Designing an antibody against a bacterial helix-turn-helix regulator

The target, a helix-turn-helix transcriptional regulator from Bacilli, or possibly one domain of it: MAKICPRGFQPEDLEKPTPLLHLLYTQNILQGRWKLLILDFLAKGPQRFSQLQRHLGNLSQGSLTKQLKEMEADGLLQKEIYPQVPPRVDYQLTHKGRDLLPILELMVAYGQAHMPAVEDRENNQRP

The starting antibody Fv: VH: QVQLKQSGPGLVQPGGSLSITCTVSGFSLDDYFMHWVRQSPGKGLEWLGVILVSGGAIYNTPFTSRLSINKDNSKSQVFFKMNSLQSNDTAIYYCARFPSLYVDSSAYWGQGTLVTVSA VL: DIQMTQSPVILSVSPGERVSFSCRASQSVFNLFHWYQQRTNGSPRLLIKYATTLESGIPSRFSGSGSGTDFTLSINSVESEDIADYYCQQSVGYTSTFGAGTKLELK

Predicted complex (target, then binder):
């Protein structure tokens, strides 16, 4: 898989996988601003392109298409096409994609533990 | 209604093999991991392993050489096989679904399967 | 492995009393932590999920608190049906470990 050969690795490193190689694989399939958010939304069930686009703050069609194509190539999601007029296309997680959900759960838990508390500023700042 | 039903109790000779089938209903093995836990007076609740949605499995380290977990999603069944049992493997064996943030966050356990390894 | 240490081993209380169960993890488990009840001859029953969330169908006299390494299960007024063993569970990542349990008994 071309995406998991980071700069600085020698061909023989790929024959003797280390924890670093496994970490870099996972980093590469989750890289960027959008893929974790797409996984989070698809964990709730199949979604249409427009639903994903709206959920991601109306991310451009070109940008979302790129993210979805990369994730599909990495085996994390797939399209389901329903034969109707007009055709319905849903995106959904593959089994490989669903296997990532405990990682997302731990990321949420880390955020809950470390994100600064939102101060209650309504008594001091609201009209 | 979510249910996990396990195959019945077993008597195993030392060195023998154990097979338990967990049949699930009310949810899909396409959406949930399935865990195996055993309970004995000496070690309490001991986590044995998990089968992922993809069918890959992760085992607790002491069991990696003798434990195999498989499933058939179309039959809603998870299969537990353990080899080389000894007397200290006498326990109640459970299949279980643990809480999950992204799907139904409830937990469900099978009724348990008492496994006795005769001395 | 993450070790889960429950204390005490046995709690003896009178009906109507408040009781607390303690569980400590050997390293942070965040809120990926759950409490179970197990009655004689029964399977474990989820009481509290994610440290503090009461499971549907569990009486409101049960509550959970804590995060990180120190967790508490409380029953604010013990009833006879609460006689059981109580277990904590951590579920960080793909694996899990359980505490050794605390037995609740009535005086």

The site is helical, spanning target His95 to His114 together with Asp40 and Ala43. HC and LC mark the antibody's heavy and light chains, and numbering is sequential along each chain. All structures and effects described here come from a computational model and have not been verified by measurement. Each mutant is made from, and compared with, the working design, the best so far.

Problem: What does HC S100P, in CDR-H3, do to the starting design?

Solution: It is predicted to impair binding and is dropped. Proline, like serine, only grazes target Glu105, and HC Tyr102 loses its packing against that residue. The rigid proline may reshape the loop.

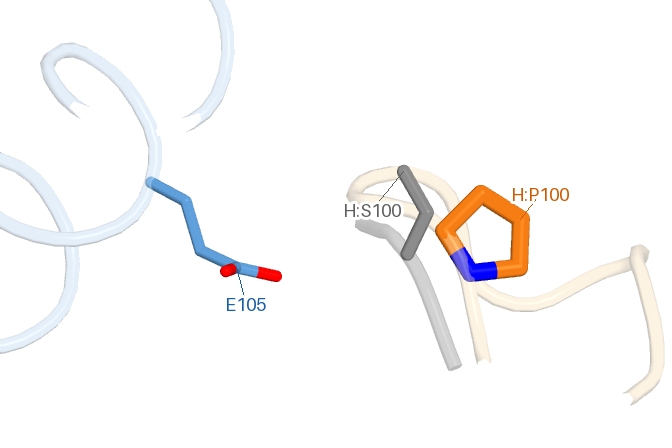
HC S100P beside target Glu105, with the old side chain gray, the new one orange and the target blue. In every panel, a dashed line is a polar contact in that particular model; the text goes by what most predictions agree on, which may be fewer bonds.

Problem: How does HC Y102W in CDR-H3 fare together with LC F30D in CDR-L1?

Solution: The mutant is predicted to bind worse and is set aside. Tryptophan keeps the tyrosine's hydrogen bond to target Asp40 but stops packing against it, and HC Leu101 loses its backbone hydrogen bond to target Glu105. LC Phe30 covers target Leu106, Ala109, Tyr110 and Ala113, whereas aspartate, a poor partner for this largely nonpolar patch, reaches only Ala109. Either change could be responsible.

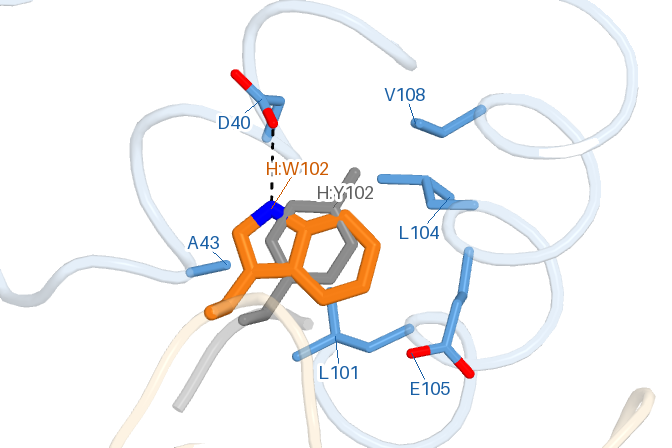
HC Y102W with target Asp40, Ala43, Leu101, Leu104, Glu105 and Val108.

Problem: What follows from LC L32F/Y94K, in CDR-L1 and CDR-L3?

Solution: By the model, this mutant is far less likely to bind, and it is discarded. LC Leu32 rests on target Glu105, Leu106 and Ala109, while LC Tyr94 hydrogen-bonds to the target Asp99 backbone and lies against Pro102 and Ile103. The mutant cannot be placed reliably, so its contacts are unknown and neither change can be singled out.

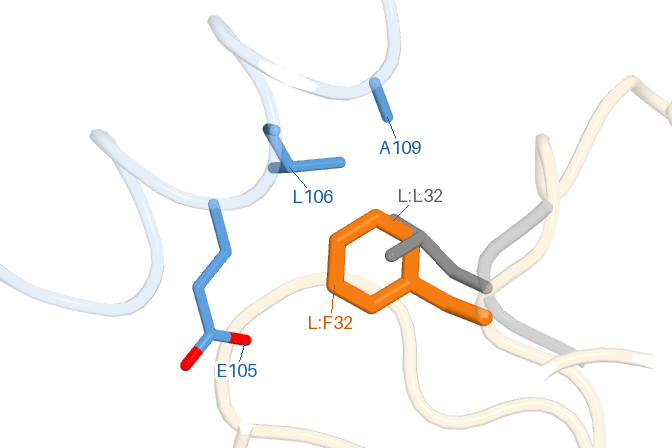
LC L32F with target Glu105, Leu106 and Ala109.

Problem: What about LC Y94L alone?

Solution: This is expected to hurt, so tyrosine stays. Leucine has neither the ring nor the hydrogen-bonding hydroxyl, but the modelled arrangement is again too uncertain to show what it touches.

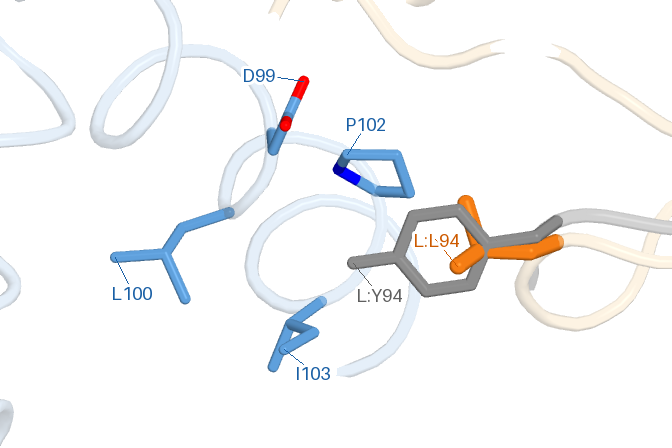
LC Y94L with target Asp99, Leu100, Pro102 and Ile103.

Problem: What happens with HC S100F?

Solution: It is predicted to stabilize the complex and gives the new working design. Where serine hardly reaches target Glu105, phenylalanine packs against target Leu101, Pro102 and Glu105. The ring probably fills space that serine and proline leave open, outweighing the lost packing of LC Tyr50 on Glu105.

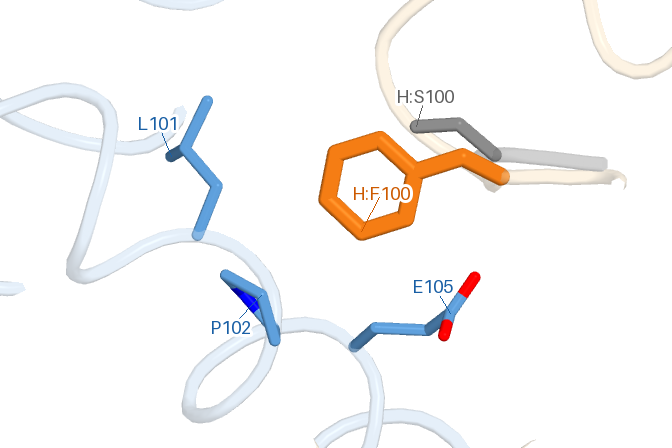
HC S100F with target Leu101, Pro102 and Glu105.

Problem: What is the effect of HC V53L in CDR-H2 with LC S91R in CDR-L3?

Solution: The pair is predicted to improve binding, and both are carried forward. Leucine retains valine's packing on target His95 and Arg98 and its backbone hydrogen bond to Asp99, and adds a backbone bond to His95. At LC 91, a serine that merely brushes target Glu105 becomes an arginine that forms a salt bridge with it. Both gains are plausible causes, and their shares cannot be separated.

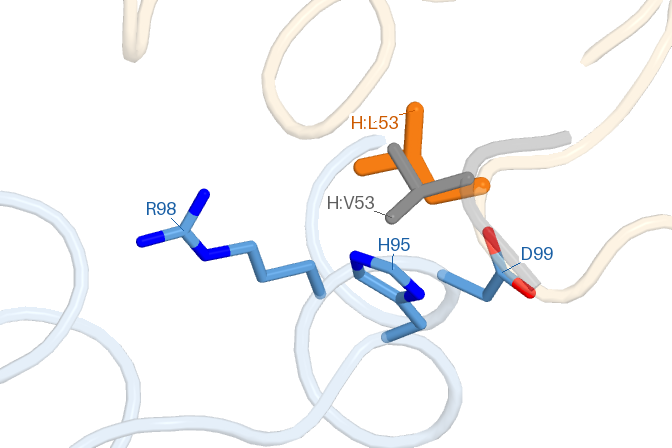
HC V53L with target His95, Arg98 and Asp99.

Problem: How does LC Y94L fare in this working design?

Solution: The model again makes it less likely to bind, and it is dropped. Leucine touches target Pro102 but gives up Ile103 and the hydrogen bond to the Asp99 backbone. It seems to fit this spot less well than tyrosine.

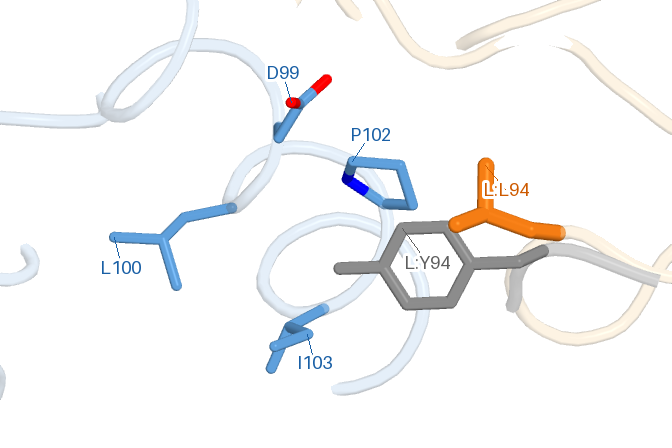
LC Y94L with target Asp99, Leu100, Pro102 and Ile103.

Problem: What does HC Y102I do?

Solution: It is predicted to destabilize the complex and is not kept. Tyrosine hydrogen-bonds to target Asp40 and packs against Asp40, Ala43, Leu101, Leu104 and Glu105. Isoleucine keeps only Leu104 and Glu105, probably because it is too short to span the site. LC Tyr50 also loses its hydrogen bond to target Glu105.

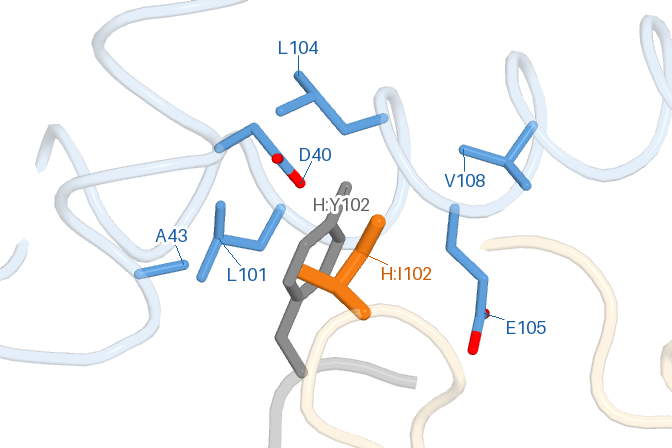
HC Y102I with target Asp40, Ala43, Leu101, Leu104, Glu105 and Val108.

Problem: What comes of LC V92I, in CDR-L3?

Solution: Predicted binding is about the same, so valine remains. Both branched side chains sit against target Leu106, and the extra carbon finds no new partner.

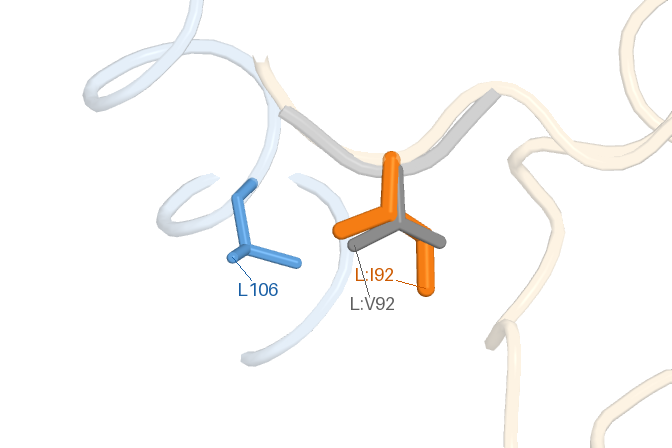
LC V92I beside target Leu106.

Problem: How does the complex respond to HC S54D, in CDR-H2?

Solution: The change is expected to hurt and is left out. Serine packs on target His95 and hydrogen-bonds to Asp99 through both backbone and side chain. Aspartate keeps the packing and backbone bond and adds contact with target Lys96, but loses the side-chain bond and puts a negative charge beside Asp99. That lost bond and the repulsion probably explain the result.

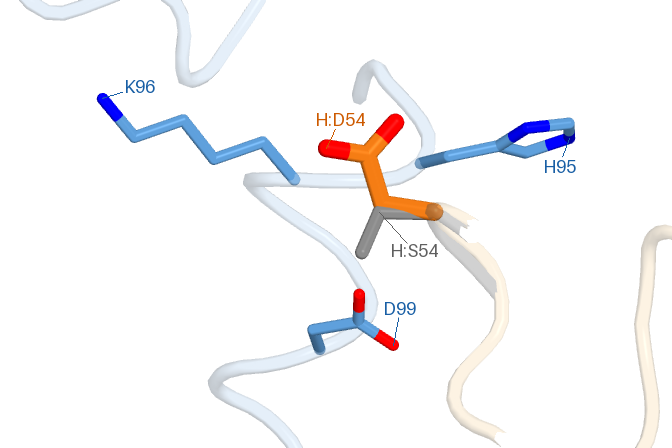
HC S54D with target His95, Lys96 and Asp99.

Problem: What is the outcome of HC L101K, in CDR-H3?

Solution: It makes little predicted difference, and leucine stays. Lysine preserves the packing and backbone hydrogen bond to target Glu105 but forms no salt bridge. Contact with target Val108 goes, as does the packing of HC Tyr102 on Asp40. A bond made by the backbone may be why this position tolerates the swap.

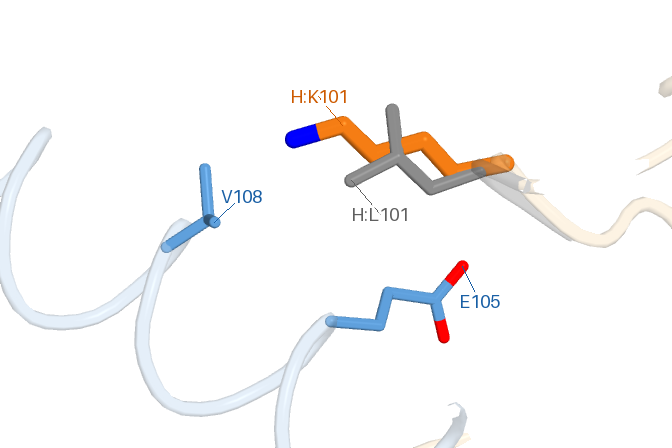
HC L101K with target Glu105 and Val108.

Problem: What results from HC D30I/S54L, in CDR-H1 and CDR-H2?

Solution: This mutant is predicted to bind far worse and is discarded. Isoleucine replaces HC Asp30's hydrogen bond to target His95 with packing, and leucine cannot make HC Ser54's side-chain bond to target Asp99. HC Leu53 also loses its backbone bond to His95, and LC Phe30 its contact with target Ala113. Stripping hydrogen bonds from this polar corner is the likely cost, though neither change is tested alone.

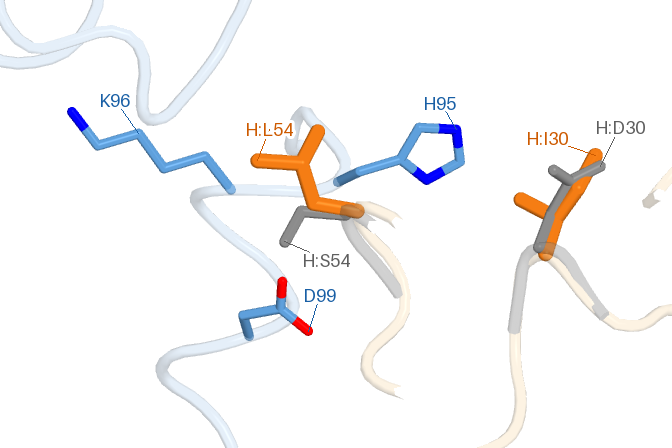
HC D30I/S54L with target His95, Lys96 and Asp99.

Problem: What does LC Y94H do?

Solution: It is predicted to impair binding, so tyrosine is retained. Histidine makes the same hydrogen bond to the target Asp99 backbone and also packs on Pro102 and Ile103. The contacts do not explain the difference.

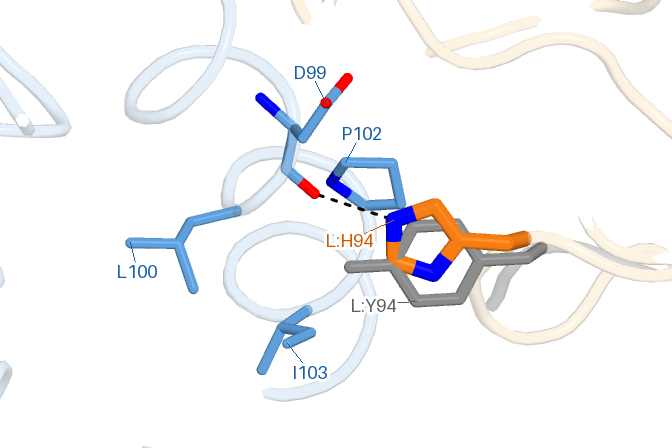
LC Y94H with target Asp99, Leu100, Pro102 and Ile103.

Problem: What happens with HC D31I, in CDR-H1?

Solution: This is expected to help, and the mutant becomes the working design. Aspartate's salt bridge with target Arg98 gives way to isoleucine packing against the same residue. Arginine has a nonpolar stem, and covering it may be worth more than a charge pair that must compete with water.

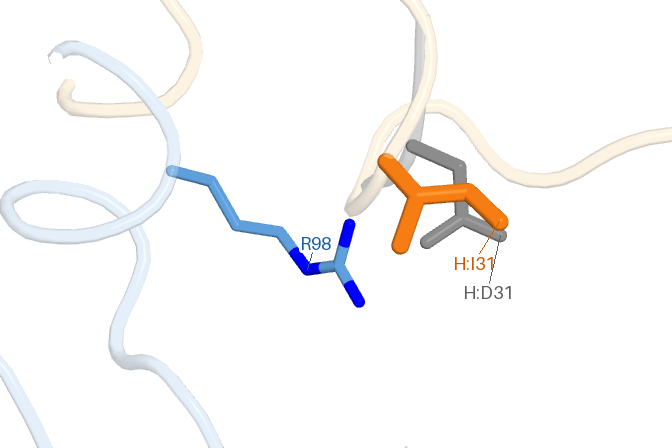
HC D31I beside target Arg98.

Problem: How does HC L53Y fare?

Solution: It is predicted to destabilize the complex greatly, and leucine stays. Tyrosine still packs on target His95 and Arg98 and keeps the backbone bond to Asp99, and both it and HC Leu52 gain packing on Asp99. However, the backbone bond to His95 disappears. Valine lacks that bond too, so the size of the drop may instead reflect crowding by the ring.

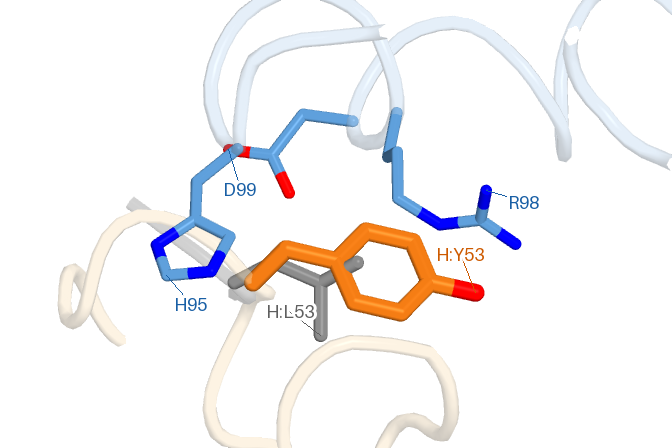
HC L53Y with target His95, Arg98 and Asp99.

Problem: What is the effect of HC I31F with LC L32R?

Solution: The pair is predicted to bind worse and is not adopted. Phenylalanine packs on target Arg98 as isoleucine does. Arginine keeps leucine's contacts with target Glu105 and Ala109 and gains a hydrogen bond to the Glu105 backbone, but leaves Leu106. LC Asn31 loses its hydrogen bond to target Gln112, and HC Tyr102 its packing on Asp40. A charge may suit this nonpolar patch poorly, but the two changes cannot be judged separately.

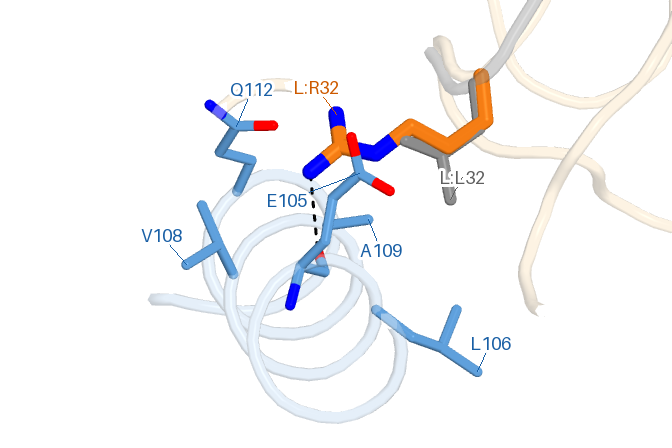
LC L32R with target Glu105, Leu106, Val108, Ala109 and Gln112.

Problem: What follows from HC Y102S?

Solution: By the model, the mutant is less likely to bind, and it is dropped. Serine holds none of tyrosine's contacts steadily, presumably because its hydroxyl falls far short of target Asp40 and there is no ring to pack. HC Leu101 gains contact with target Leu101 but loses Val108, and HC Ser54 stops packing on target His95.

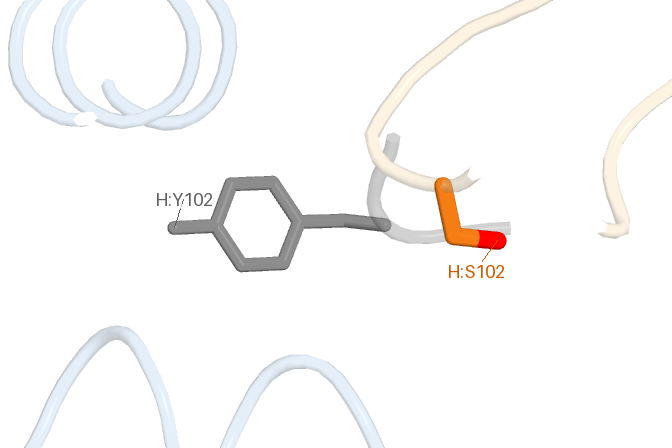
HC Y102S, with the old binder laid onto the new pose and no target residue near enough to draw.

The best design overall carries HC D31I/V53L/S100F and LC S91R. It is predicted to bind far better than the start, and its interface is modelled with confidence.

Its sequence: VH: QVQLKQSGPGLVQPGGSLSITCTVSGFSLDIYFMHWVRQSPGKGLEWLGVILLSGGAIYNTPFTSRLSINKDNSKSQVFFKMNSLQSNDTAIYYCARFPFLYVDSSAYWGQGTLVTVSA VL: DIQMTQSPVILSVSPGERVSFSCRASQSVFNLFHWYQQRTNGSPRLLIKYATTLESGIPSRFSGSGSGTDFTLSINSVESEDIADYYCQQRVGYTSTFGAGTKLELK

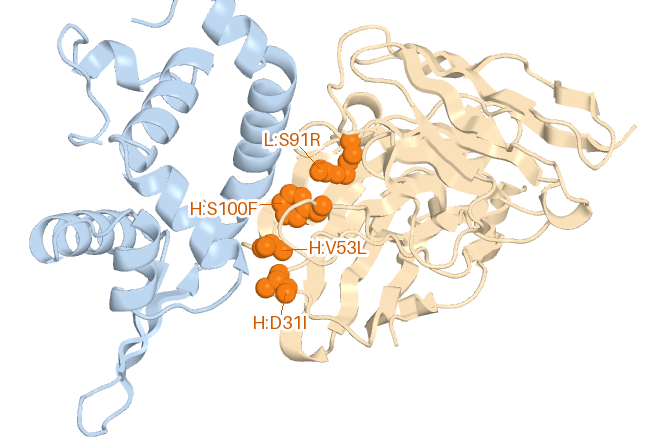
The final complex, with the target pale blue, the antibody pale orange and the side chains that differ from the start as orange spheres.

On this target, the predictions favor aromatic side chains over the middle of the site: phenylalanine at HC 100 against target Leu101 and Pro102, tyrosine at HC 102 reaching Asp40, and tyrosine at LC 94 by Pro102 and Ile103. The target's Leu106 to Ala113 patch is covered by nonpolar LC Phe30, Leu32 and Val92. Target Glu105 takes a backbone hydrogen bond from HC 101, a hydrogen bond from LC Tyr50 and a salt bridge from LC Arg91.

Around target His95, Arg98 and Asp99, the predictions favor hydrogen-bonding Asp30 and Ser54 on HC, with medium aliphatic side chains at HC 31 and 53. Support for HC Asp30 and Leu53 and LC Phe30, Leu32 and Arg91 comes wholly or partly from paired changes, so it is less certain. The predictions argue against proline at HC 100, tyrosine at HC 53, a negative charge beside target Asp99, and smaller replacements for the tyrosines at HC 102 and LC 94.